# Reshaping a nanobody against a winged helix-turn-helix protein

The starting design is a 113-residue nanobody modelled against a winged helix-turn-helix domain-containing protein from Cryobacterium, possibly just one domain of it.

Target sequence: MFSLAGAQTTLPPSSLTLLRVLLAAGGTVTSRASLTATLPEMQDDHAVDVAISRLRQALPEPGLVATVIKRGYRIDV

Starting design: EVQLVESGGGVVQPGGSLRLSCVASRITVSKHFMAWYRQTPGNQRDWLATIFRNGFIVYADSVKGRFTVSRDNAKNTVYLQMNSLRPEDTALYYCRDLKYNYWGQGTLVTVSS

Predicted starting complex, target first:
């Protein structure tokens, strides 16, 4: 048995938007360049890194978002 | 080897509801990220929702509040409950196992008066 009422209501809107992009990638690596091109609020690589840090802090399991050194970020599937 | 079989599609009037099922074999759905997608002719598959291994669920904005994902681990099945259906929800619906990148064959949902 499990609940459908998820932590979605506890995530800040900007963190949820980022999470959705990573989930839509289905576990593949999303580059910082791709994130800045897709998400207008992320103007440069530093903004991406800050947003990823915020997402990790908001998730019940911070390790769900993996850094792929020099390539970007992915959901650890 | 791994199979995902979607079912529950059909023809429904606008405002109606359908529940789709995705029965998995040779994987345990609770140990994988499982996701629902849909596809209209001539377009890429659109992500709808993902259920995490721990049961956490994330929805695309386009379906939040209308679609609900659930999982029955005893039946090794993931569900998509679709409410308040609209003609633009007409599509072929797929489930997907993200770890091994397996897809089902899809189940057709048609929303028309």
């Amino acid at each position: 048995m499990f609940s459908l009422a998820g932590a979605q209501t506890t995530l800040p809107p900007s963190s949820l938007t980022l999470l959705r992009v990573l989930l839509a990638a289905g576990g593949t690596v999303t580059s910082r360049a791709s994130l800045t091109a897709t998400l207008p609020e992320m103007q440069d690589d530093h903004a991406v890194d800050v947003a990823i840090s915020r997402l990790r802090q908001a998730l019940p399991e911070p390790g769900l978002v993996a850094t792929v050194i020099k390539r970007g970020y992915r959901i650890d599937v | 080897e791994v199979q995902l079989v979607e079912s529950g599609g059909g023809v429904v009037q606008p405002g109606g509801s359908l529940r789709l099922s995705c029965v998995a074999s040779r994987i345990t759905v609770s140990k994988h990220f499982m996701a629902w997608y849909r596809q209209t002719p001539g377009n890429q598959r659109d992500w709808l929702a993902t259920i995490f291994r721990n049961g956490f669920i994330v929805y695309a904005d386009s379906v939040k509040g209308r679609f609900t994902v659930s999982r029955d681990n005893a039946k090794n099945t993931v569900y998509l409950q679709m409410n308040s259906l609209r003609p633009e929800d007409t599509a072929l619906y797929y489930c997907r196992d993200l770890k091994y990148n397996y897809w089902g064959q899809g189940t057709l949902v048609t929303v028309s008066s």

All structures and binding changes here are computed, with no measurement to confirm them. Numbering runs sequentially along each chain, without an antibody scheme, and every substitution is in the binder.

The binder's W47, T50, F52 and V58 gather around L23 on a target helix. Nearby, target R20 forms a salt bridge with binder D61 and a hydrogen bond with the backbone of binder Y59, though the binder's positive K64 also lies close. At the target's C-terminal end, F33 rests on target I75 and V77, R53 hydrogen-bonds to the backbone of target D76, and L98 spans target G26 and V77. This is the first working design.

## Candidate 1

Does K99->W raise, lower or preserve predicted binding?

Prediction: It lowers it. K99, in CDR3, only grazes target V77. Tryptophan replaces a flexible, charged chain with a bulky ring system, but the variant cannot be placed reliably, leaving the cause open.

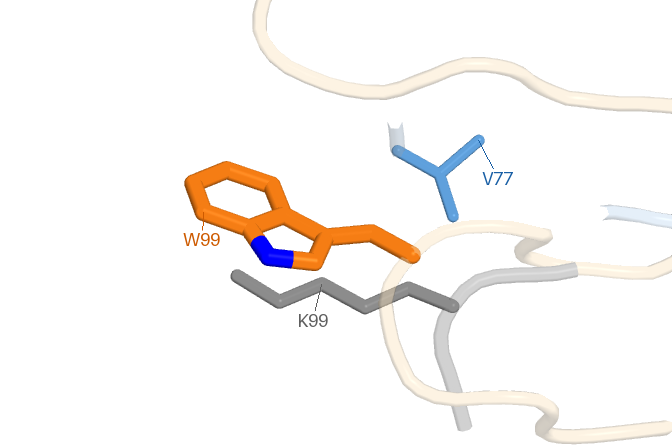
K99->W beside target V77, with the old side chain gray, the new one orange and the target blue. Dashes in these pictures mark polar contacts in a single prediction; the text counts only contacts that most of the models share.

## Candidate 2

If the binder carried F52->E/F56->Y/L98->Q, would its modelled binding get stronger?

Prediction: No, it would weaken. In CDR2, F52 lies against target L23 and L64, while F56 skims target L19 and L59. CDR3's L98 covers target G26 and V77. No dependable pose emerges; polar groups at 52 and 98 may suit these nonpolar surfaces poorly.

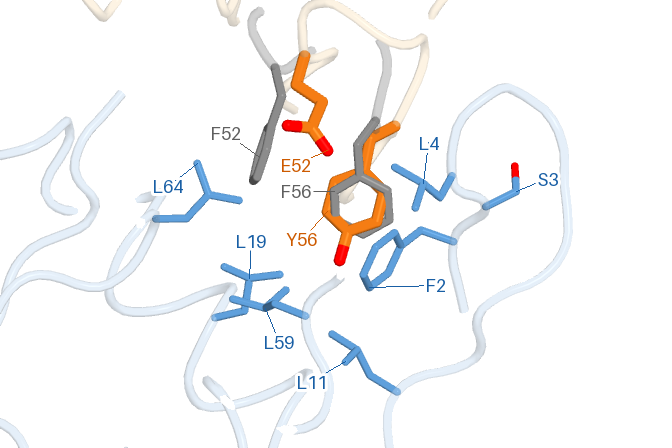
F56->Y and F52->E, with target residues including L19, L59 and L64.

## Candidate 3

Is F52->M/R96->F worth pursuing for binding?

Prediction: Not for binding, which is expected to stay about the same. M52 keeps target L23 and trades target L64 for L19, while binder F33 also reaches L23. CDR3 position 96 brushes target G26 either way. Methionine plausibly preserves the hydrophobic packing, but the working design stands.

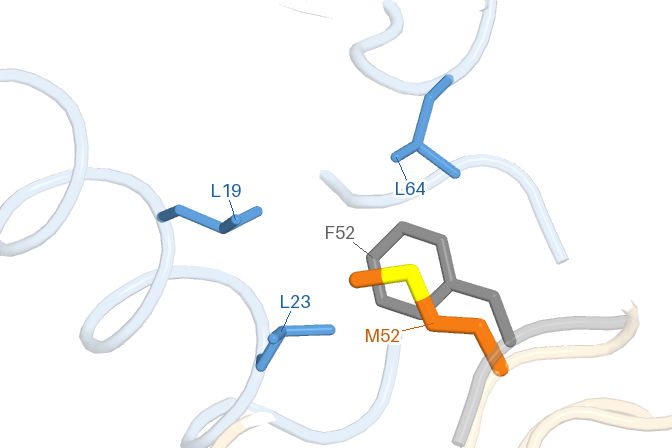
F52->M among target L19, L23 and L64.

## Candidate 4

What happens to computed binding with T50->A/V58->M/K99->D?

Prediction: It likely goes down. In CDR2, T50 meets target L23, and V58 meets target L19 and L23. Shortening one and lengthening the other may spoil that fit, though the charge also reverses near target V77. The new pose is too uncertain to separate these effects.

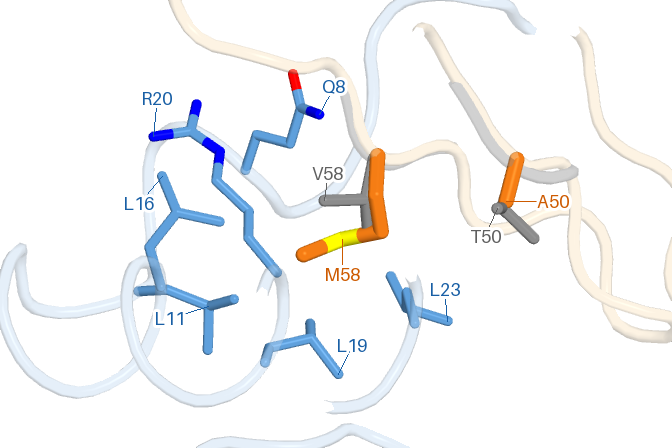
V58->M and T50->A, overlaid on the earlier design's pose, near target L19, R20 and L23.

## Candidate 5

Does F33->W raise, lower or preserve predicted binding?

Prediction: It lowers it. F33, in CDR1, sits against target I75 and V77. Tryptophan is also aromatic but larger, so crowding is a reasonable guess, although no trustworthy pose shows it.

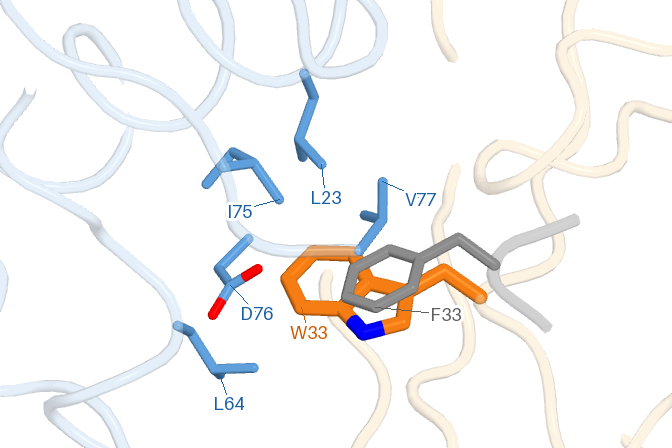
F33->W with target L23, L64, I75, D76 and V77.

## Candidate 6

If the binder carried N54->S/G55->D, would its modelled binding get stronger?

Prediction: Yes, it would, and this becomes the working design. Both before and after, CDR2 positions 54 and 55 make only glancing contact with target E61 and S3, respectively. The contacts do not explain the gain, though replacing glycine might stiffen the loop.

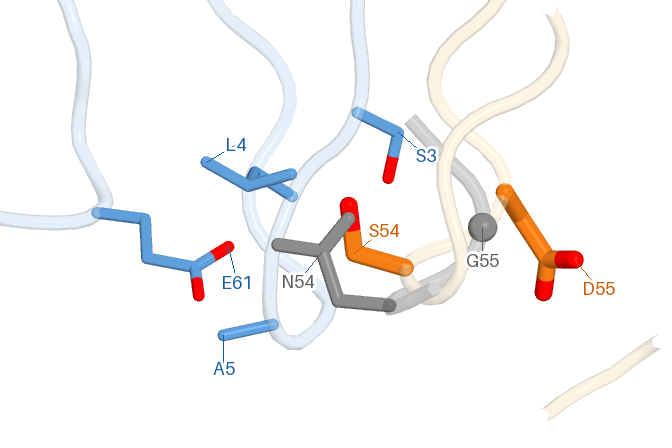
N54->S and G55->D near target S3, L4, A5 and E61.

## Candidate 7

Is R96->T worth pursuing for binding?

Prediction: No, it is predicted to bind far worse. R96 scarcely reaches target G26, and the variant has no reliable placement, so contacts cannot account for so large a loss. Since phenylalanine is tolerated in candidate 3, a large side chain here may help support CDR3.

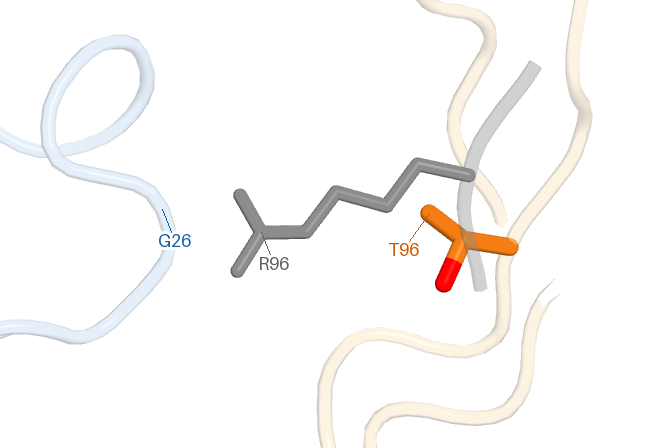
R96->T beside target G26.

## Candidate 8

What happens to computed binding with F33->L/D55->G/I57->A?

Prediction: It likely stays put, and the substitutions are not kept. F33 now presses against target L64, I75 and V77, which L33 only brushes. In CDR2, G55 and A57 skim the target's N-terminal stretch, while F52 and the S54 backbone gain contacts with target E61. Losses and gains may cancel.

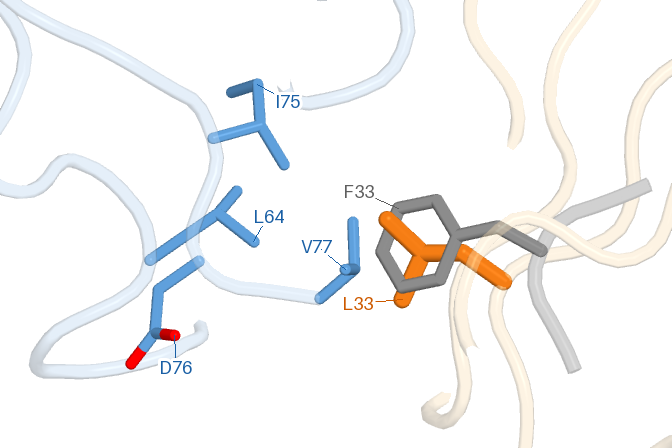
F33->L with target L64, I75, D76 and V77.

## Candidate 9

Does F33->W/D55->N/R96->K raise, lower or preserve predicted binding?

Prediction: It lowers it sharply. The ring facing target L64, I75 and V77 grows, a negative charge near target S3 disappears, and lysine keeps the positive charge near target G26. The new contacts are unresolved. W33 is suspect because it loses on its own, but the others may contribute.

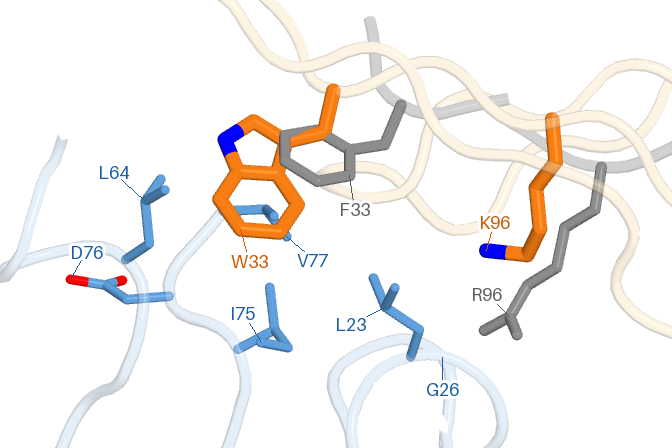
F33->W and R96->K, with target residues including G26, L64, I75 and V77.

## Candidate 10

If the binder carried F33->V/R96->F, would its modelled binding get stronger?

Prediction: No, it would weaken. V33 holds target V77 but loses L64 and I75, F96 settles onto target G26, and the binder shifts. Valine may be too short to span this patch, although its effect is not isolated.

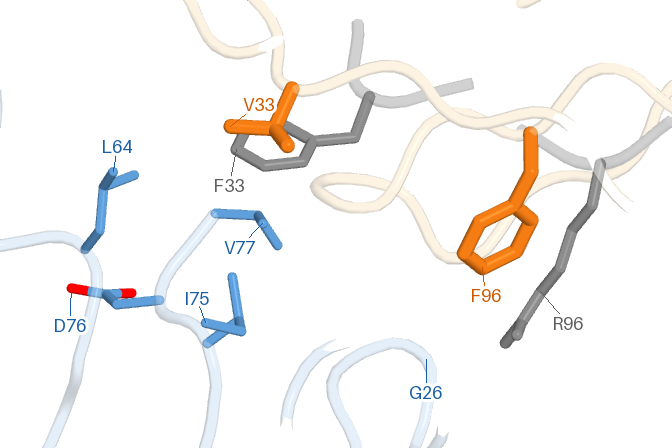
F33->V and R96->F with target G26, L64, I75, D76 and V77.

## Candidate 11

Is F52->L/F56->M/Y100->N worth pursuing for binding?

Prediction: Yes, it is expected to bind better, and all three substitutions enter the working design. L52 retains contact with target L23 and L64. Position 56 leaves target F2 for A7, L11 and L59, a nonpolar cluster that may suit flexible methionine. Binder R53 gains a salt bridge with target E61, while CDR3 position 100 makes no lasting contact either way. No single substitution can claim the gain.

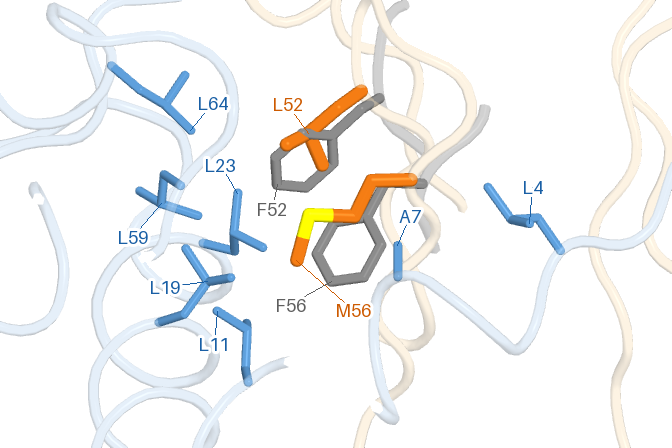
F56->M and F52->L, with target residues including A7, L11, L23, L59 and L64.

## Candidate 12

What happens to computed binding with F33->L alone?

Prediction: It likely goes up by a large margin, making this the working design. F33 contacts target L23, L64, I75 and V77; L33 keeps only L64 and V77. The binder shifts, bringing S54 and M56 onto target P60, while L52 releases target L23 and M56 releases target L59. The smaller hydrophobic side chain may allow better overall seating. Candidate 8 includes the same substitution without a gain, so its surroundings appear to matter.

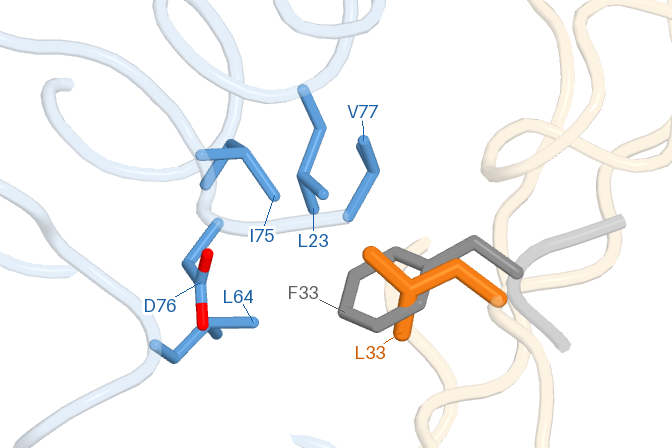
F33->L among target L23, L64, I75, D76 and V77.

## Candidate 13

Does R53->V raise, lower or preserve predicted binding?

Prediction: It lowers it. CDR2's R53 pairs with the charge of target E61 and hydrogen-bonds to the backbone of target D76, and valine's side chain can do neither. The V53 backbone, L52 and S54 make new contacts with E61, apparently without compensating. Binder L98 also loses target G26.

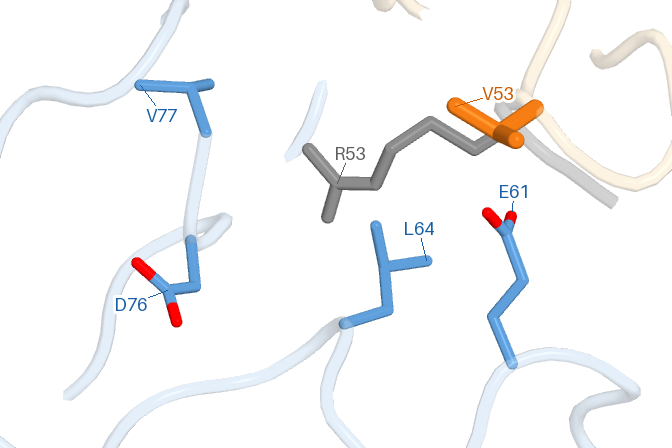
R53->V with target E61, L64, D76 and V77.

## Candidate 14

If the binder carried Y59->W/R96->M, would its modelled binding get stronger?

Prediction: No, it would weaken greatly. In CDR2, W59 keeps the backbone bond to target R20, trades target A5 for L4 and Q8, and hydrogen-bonds to Q8. Binder I57 also gains L4. However, R96 by now hydrogen-bonds to the backbone of target G26, whereas M96 has no stable contact. That loss may outweigh the additions, or tryptophan may itself fit poorly.

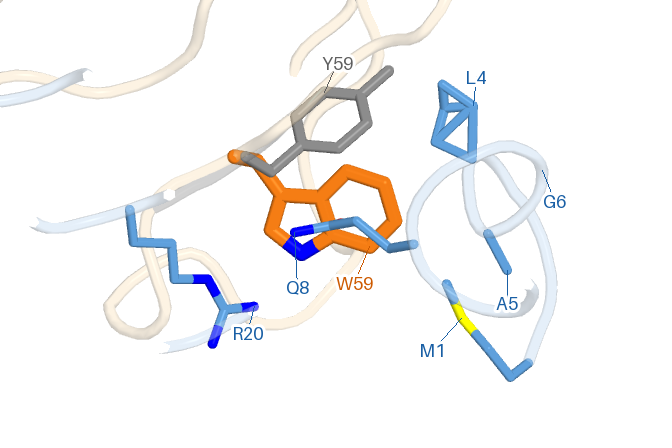
Y59->W, with target residues including L4, A5, Q8 and R20.

## Candidate 15

Is L33->M/L98->Y/K99->M worth pursuing for binding?

Prediction: No, its computed binding is far worse. M33 keeps target L64 but swaps V77 for I75, and position 99 loosens its hold on V77. Y98 retains leucine's contacts and adds a hydrogen bond to the backbone of target L23. Binder R53 and S54 gain backbone bonds to target E61, but R53 loses target D76. A poorer grip on the target's C-terminal end may be responsible.

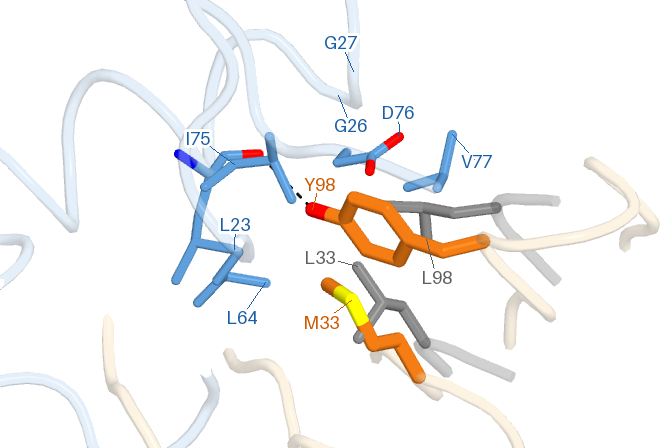
L33->M and L98->Y, with target residues including L23, G26, L64, I75 and V77.

## Candidate 16

What happens to predicted binding with L33->Y/S54->N?

Prediction: It likely drops steeply. Y33 keeps leucine's contacts, adds target I75 and D76, and hydrogen-bonds to the D76 backbone. Position 54 exchanges packing on target P60 for a hydrogen bond to target E61. Binder M56 regains target L59, while K99 loses target V77. Restoring a ring at 33 may undo leucine's advantage, though N54 could share the blame.

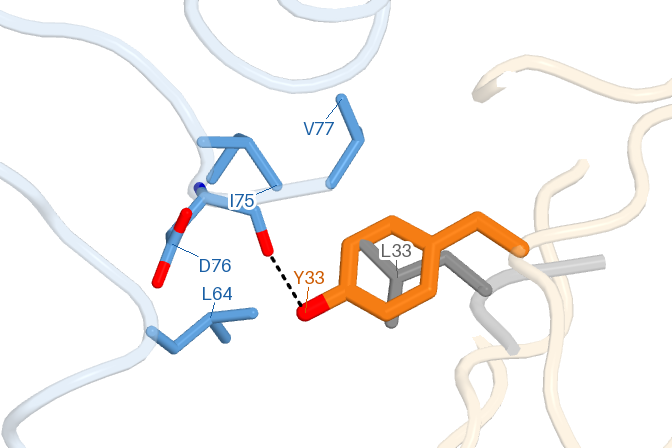
L33->Y with target L64, I75, D76 and V77.

## What this target wants

The best design overall is candidate 12, which carries F33->L/F52->L/N54->S/G55->D/F56->M/Y100->N. It is predicted to bind far better than the starting design, through a confidently modelled interface.

Final design: EVQLVESGGGVVQPGGSLRLSCVASRITVSKHLMAWYRQTPGNQRDWLATILRSDMIVYADSVKGRFTVSRDNAKNTVYLQMNSLRPEDTALYYCRDLKNNYWGQGTLVTVSS

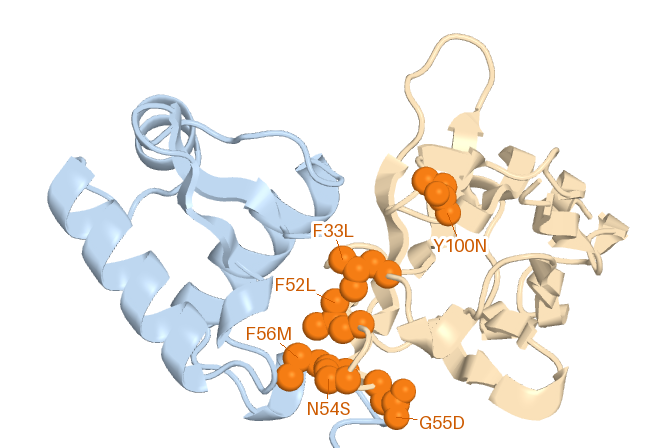
The whole final complex, with the target pale blue, the binder pale orange and side chains that differ from the start as orange spheres.

The predictions favor moderately sized hydrophobic side chains facing target L64 and V77. The clearest case is binder L33, supported by L52 and L98. Binder W47, T50 and V58 cover the helix around target L23, while S54 and M56, each acquired alongside other substitutions, rest on target P60.

They also favor keeping the polar anchors: R53 reaching target E61 and D76, R96 bonding to the backbone of target G26, and D61 and the Y59 backbone holding target R20. Lysine remains preferred at 99, against target V77.

Taken singly, tryptophan at 33 or 99, valine at 53 and threonine at 96 all lower predicted binding. Combined substitutions argue more tentatively against valine, methionine or tyrosine at 33, and against glutamate at 52 with glutamine at 98. Added contacts alone are a poor guide, since several candidates gain hydrogen bonds and still fare worse.